# Designing a minibinder against a rhodanese domain-containing protein

The target is a rhodanese domain-containing protein from unclassified Ignavibacteria.

Target sequence: MTNQEFKERINKNDSTMVILDVRTMDELKGALPKIGGAIHIPIQELKNRVGELEQFKNKEITVVCRTQNRSTFAAKYLREKGYNAKSVNGGMMEYYKK

Starting binder: SRRRRLRRFRRLFRRVVRREARRNGLPADAELFELVELQLDAILDLDPDIDLDELADDFEEMIKDIVEAERERRARQ

Predicted starting complex, target first:
């Protein structure tokens, strides 16, 4: 998913989309805060906590990290588990870029 | 063996971590290695059969991301 499409869907309050942030807790405390309403599961915890996402099996799960590497692997894992998951290109760096 | 290939991969990975730390003015200390290796280990746990050559092509950007985030964290204190 492009960052522009991601921003547009957030601005429209698209209720069919759920945001999953897989960054470390320390990253959320910095210049790139978590988007309000986004679910936070650090990638190192995802395998053990994937059950927390079961209620979103019929939603599009958009996965973000700082750019796209970690979120790409996380989205692939979630697709293998039957979720409709996609990585957001450029991640939180591009999301907050003017 | 996959176990032997993974050891070679981790040596390459650590070499890249040292390079990125230097580029960011950070010491390549144990805390930094632990942080970056935790992220790598998470990826390997999510996809145990991942092609290590393909992962090696991509992990420089992951390391850069994490090292840059850590530089910013240390600067904030």

All structures and mutation effects described here come from computational predictions, not measurements.

1. A42G, E61Y and D65T sharply reduce predicted binding, so the starting binder remains the working design. Binder A42, in helix 2, rests against target I43 and Q44. In helix 3, E61 only grazes the target, while D65 lies against target R66 and hydrogen-bonds to T67, including its backbone. The candidate cannot be placed reliably. Glycine may loosen the helix and threonine may not reproduce aspartate's bonds, but the effects cannot be separated.

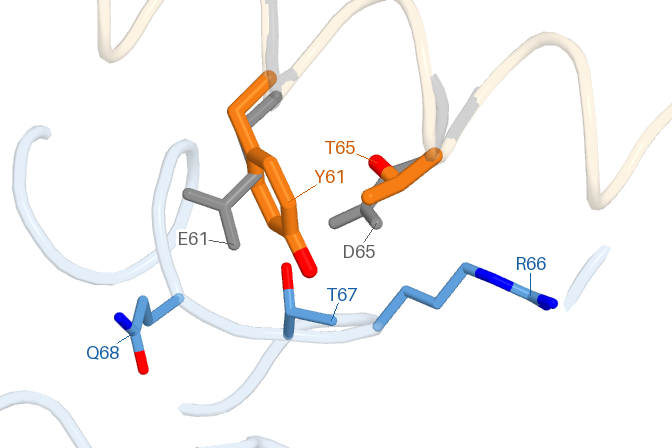
D65T and E61Y overlaid on the earlier pose near target R66, T67 and Q68, with old side chains gray, new ones orange and target residues blue. In every panel, a dashed line is a polar contact in that particular model; the description keeps to bonds found in a majority of the models.

2. L38E, Q39L, D65R and E72F come out far behind in the prediction. In the working design, helix 2 residues L38 and Q39 meet target Q44 and R70 respectively, and E72 in helix 3 forms a salt bridge with target R66. No dependable pose emerges, plausibly because two acids and a hydrogen-bonding amide are removed near the target's arginines while a positive charge is added.

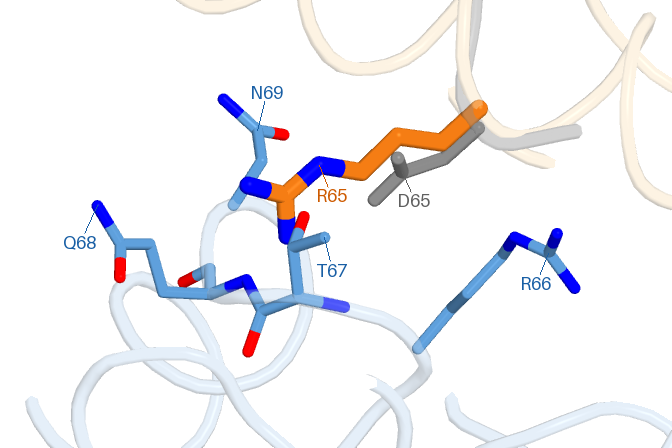
D65R overlaid on the earlier pose, with target R66, T67, Q68 and N69.

3. D47H improves predicted binding and enters the working design. In the loop after helix 2, binder D47 forms a salt bridge with target K76. Histidine gives that up, but lies against target F73, K76 and Y77 and hydrogen-bonds to the F73 backbone. As the only mutation it earns the credit, probably because a polar ring suits this partly aromatic patch better than a small acid does.

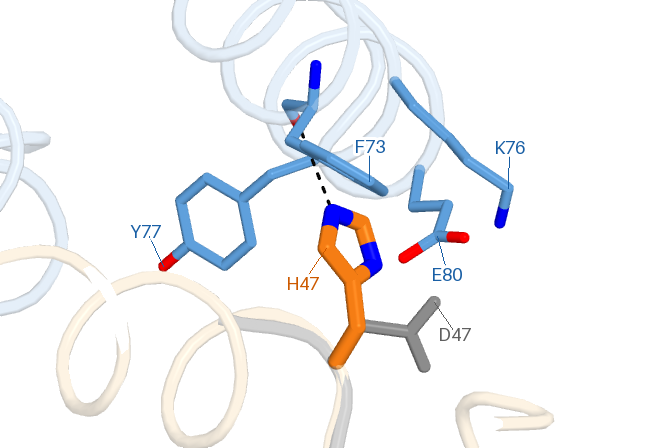
D47H with target F73, K76, Y77 and E80.

4. Q39R, M62R and E68L are predicted to be strongly deleterious and are dropped. Binder Q39 hydrogen-bonds to target R70, while in helix 3 M62 covers target N69 and R70 and E68 pairs with target R66. The candidate's placement is uncertain, but repulsion is a reasonable inference: two arginines arrive beside target R70 as a nearby acid disappears.

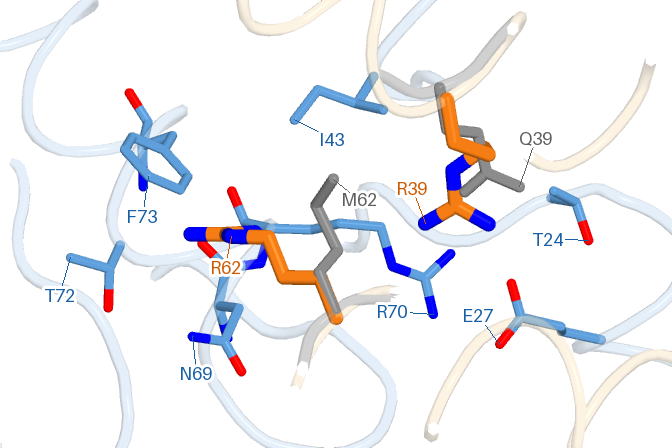
Q39R and M62R overlaid on the earlier pose, with target residues including I43, N69, R70 and F73.

5. With L38V, D58S, E68V and E72R, predicted binding is reduced and the working design stands. Binder V38 still touches target Q44, and S58 in helix 3 adds a hydrogen bond to target N69. However, V68 only leans on target R66, and R72 merely brushes target A31. Losing the salt bridges from these two positions probably outweighs the new hydrogen bonding.

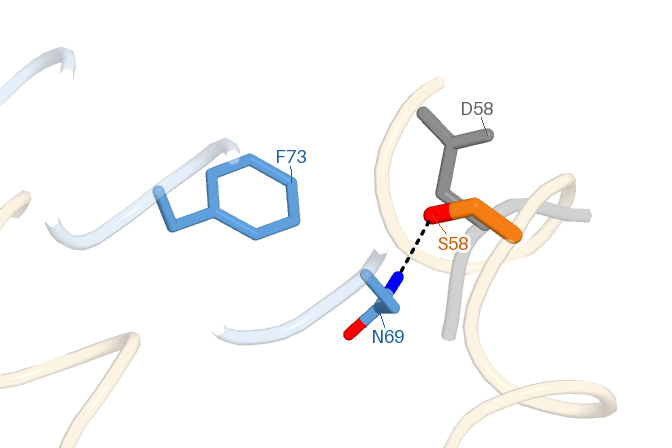
D58S with target N69 and F73.

6. I50T, F59N, M62I and D65S fall far behind in the prediction. Binder loop residue 50 nearly lets go of target F73, and residue 59 in helix 3 loses its faint contact with that ring. I62 keeps target N69 but not R70. S65 still touches target R66, without aspartate's salt bridges or its hydrogen bonds to target T67. Both nonpolar and polar losses may contribute.

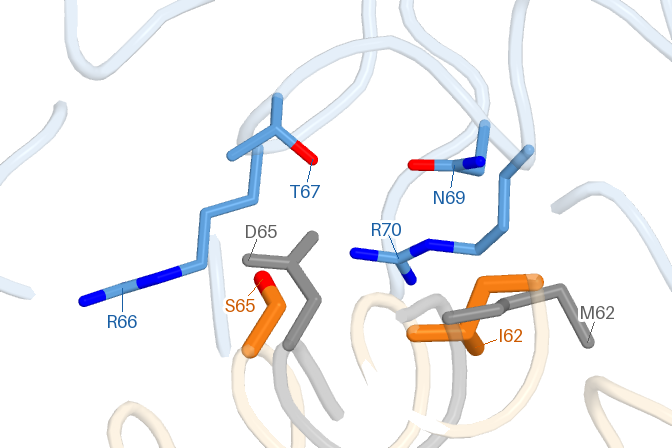
D65S and M62I with target R66, T67, N69 and R70.

7. D45E, L46V and E60A are predicted to be beneficial, and all three are carried forward. At the end of helix 2, E45 preserves the salt bridge to target K47, while V46 keeps target K47 and Y77 but loses I43. Binder position 60, in helix 3, has no lasting contact either way. Elsewhere, binder Q39 gains contact with target I43, and binder I66 with target R70. These mixed shifts do not clearly explain the gain.

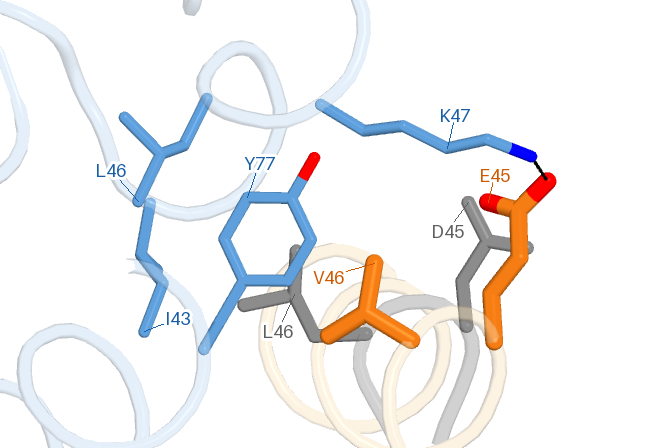
L46V and D45E with target I43, L46, K47 and Y77.

8. Q39W, I50Y, D65S and R76W greatly reduce predicted binding and are discarded. Large aromatics replace binder Q39 beside target I43 and R70, binder I50 on target F73, and binder R76, which bonds to the backbone of target D26 from the end of helix 3. Crowding and the loss of D65 are both plausible causes, though there is no trustworthy pose to check.

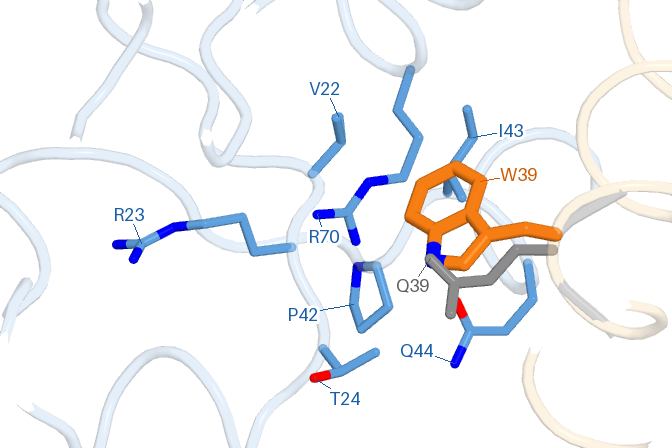
Q39W overlaid on the earlier pose, with target residues including T24, I43, Q44 and R70.

9. L38T, Q39H, V46L and M62V come out ahead in the prediction, and this candidate becomes the working design. Binder T38 turns a glancing contact with target Q44 into a hydrogen bond, and H39 bonds to both Q44 and R70. The restored leucine reaches target I43 and L46 as well as K47 and Y77, while V62 retains methionine's partners. Better polar pairing and fuller packing seem to outweigh the losses, which include binder E45's salt bridge.

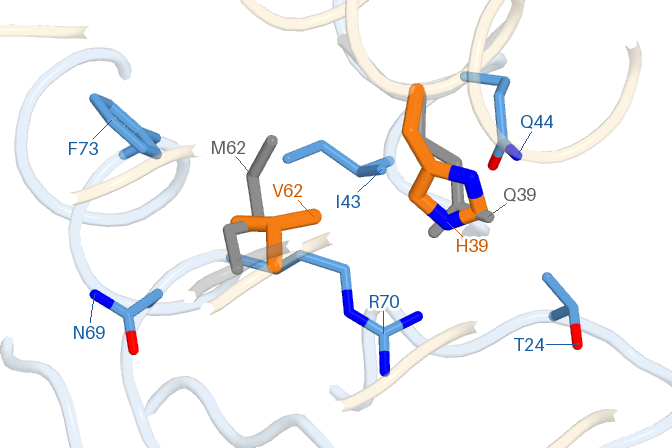
Q39H and M62V with target T24, I43, Q44, N69, R70 and F73.

10. E45R, L46M, L55I and D58Q leave predicted binding essentially unchanged and are not kept. Binder R45 meets target K47 through a backbone hydrogen bond in place of packing, and M46 keeps most of leucine's partners. In helix 3, I55 loses target F73, but Q58 stays on the ring and V62 joins it. The small gains and losses may cancel.

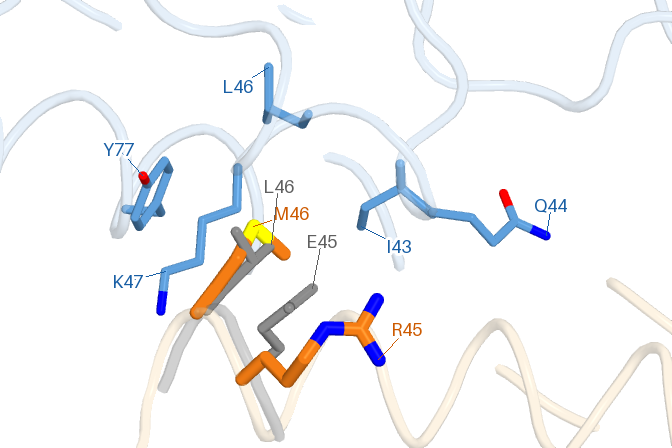
L46M and E45R with target I43, Q44, L46, K47 and Y77.

11. L35F, L46R and E68F are predicted to be highly deleterious. Binder L35, in helix 2, only skims target T24, whereas binder L46 fills a largely hydrophobic patch and E68 pairs with target R66. No reliable complex forms in the prediction. Likely liabilities are the lost salt bridge and a positive charge pushed into that patch beside target K47.

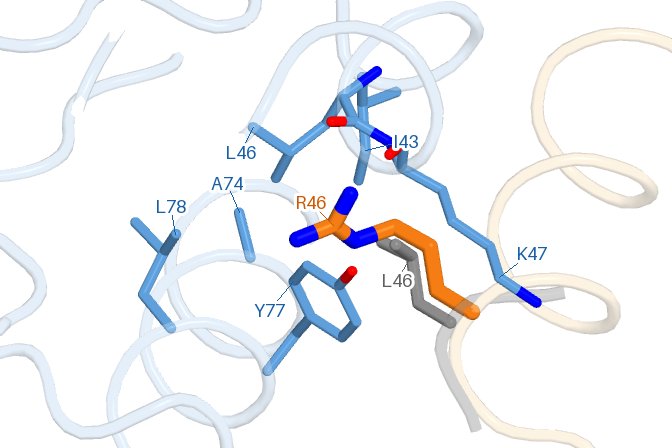
L46R overlaid on the earlier pose, with target I43, L46, K47, A74, Y77 and L78.

12. For L35Y, D65S and E68Q, predicted binding drops steeply and the working design is retained. Binder D65 and E68 normally engage the target loop at R66 and T67, and the candidate has no well-defined pose. Serine and glutamine are polar but uncharged, which suggests that polarity alone is insufficient here, although the tyrosine could also be responsible.

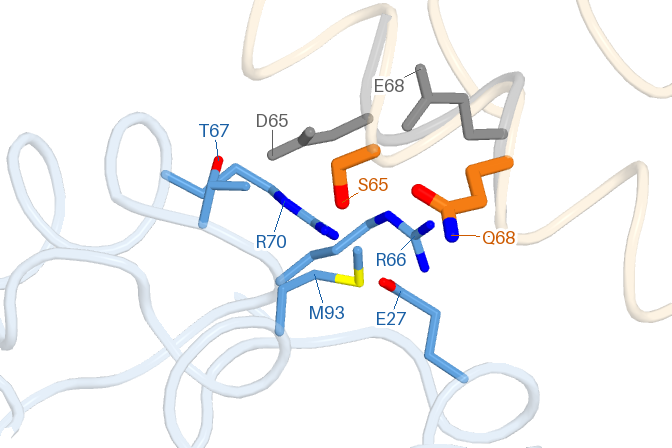
D65S and E68Q overlaid on the earlier pose, with target E27, R66, T67, R70 and M93.

13. L35K, D57G and E61A are predicted to be neutral and are not adopted. Binder K35 trades a faint contact for a salt bridge with target D26. In helix 3, position 57 makes no steady contact before or after, and A61 settles against target N69, which glutamate only grazes. The new ion pair may be worth little at the interface edge, or glycine's cost to the helix may offset it.

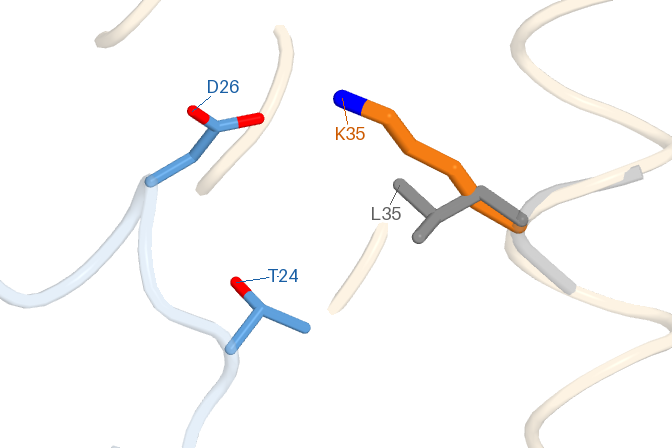
L35K with target T24 and D26.

14. L55F, E61K, R73Y and R76K, all in helix 3, finish about level in the prediction, so the working design stays. Binder F55 and Y73 keep their contacts with target F73 and D26 respectively, and K61 rests on target N69. Binder K76 loses arginine's bond to the target D26 backbone. These positions appear fairly tolerant.

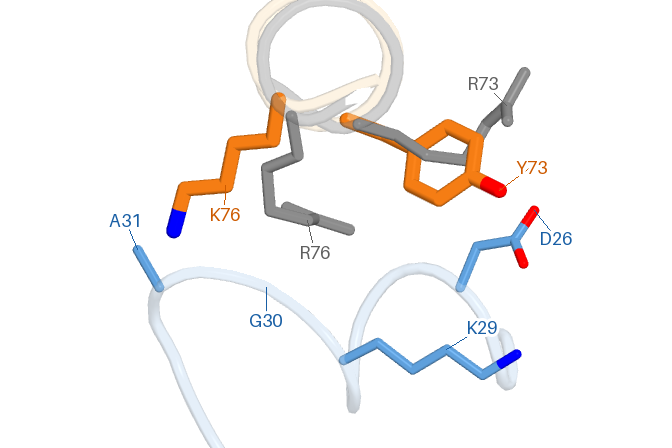
R76K and R73Y with target D26, K29, G30 and A31.

15. E45G, L46A, H47W and R73Q cause a large fall in predicted binding. Binder residues 45 to 47 normally cover the target surface around K47 and Y77, and binder R73 touches target D26. With no credible pose, the reasons are tentative: alanine may leave a gap, glycine may fray helix 2, and tryptophan may not fit histidine's site.

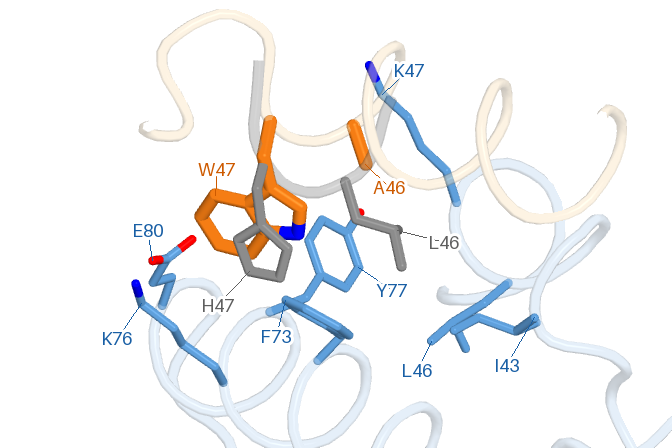
H47W and L46A overlaid on the earlier pose, with target residues including I43, K47, F73 and Y77.

16. A42I, L46K, E68V and R76K land far behind in the prediction and are not kept. The candidate cannot be positioned with confidence. Isoleucine may crowd target I43 and Q44 where alanine fits, and lysine brings charge into leucine's hydrophobic site. Valine also cannot form E68's salt bridge to target R66. R76K is a less likely cause, since neutral candidate 14 carries it too.

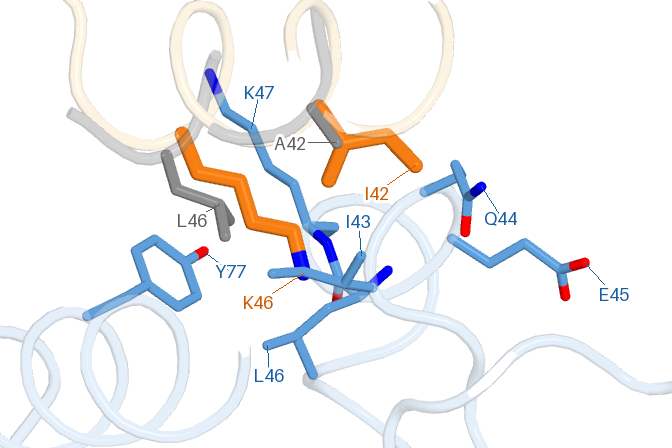
L46K and A42I overlaid on the earlier pose, with target I43, Q44, E45, L46, K47 and Y77.

The best design overall is candidate 9, which has a confidently modelled interface and far better predicted binding than the start. It carries L38T, Q39H, D45E, D47H, E60A and M62V, with position 46 back at leucine.

Final binder: SRRRRLRRFRRLFRRVVRREARRNGLPADAELFELVETHLDAILELHPDIDLDELADDFAEVIKDIVEAERERRARQ

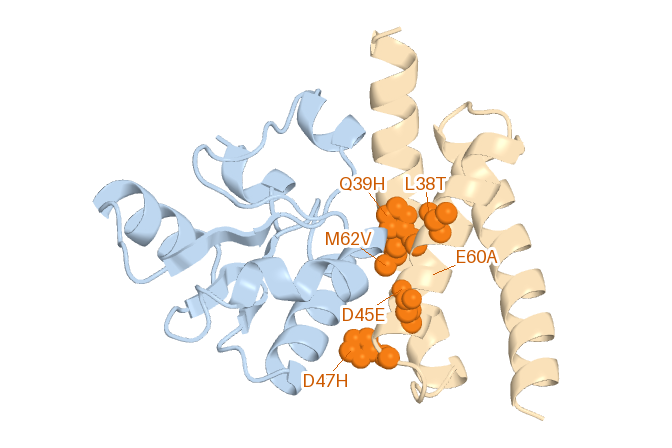
The final complex, with the target pale blue, the binder pale orange and side chains that differ from the start as orange spheres.

Against this target, the predictions favor acids on binder helix 3: D65 at target R66 and T67, with E68 and E72 also pairing with R66. Every candidate that replaces one of them falls behind, though always alongside other mutations. They also favor a medium-sized hydrophobic residue at binder 46, facing target I43 and Y77. Leucine, valine and methionine all appear in improved or neutral candidates, whereas alanine, lysine and arginine appear only in much poorer ones.

Histidine at binder 47, against target F73, K76 and Y77, is the one individually isolated predicted gain. The best design supports it with nonpolar I43, I50 and L55 around target F73, hydrogen-bonding T38 and H39 toward target Q44, a small A42, and a compact V62 against target N69 and R70. The predictions argue against removing the helix 3 acids or placing positive charge at binder 39, 46, 62 or 65, and more tentatively against tryptophan at 39 or 47 and glycine or isoleucine at 42.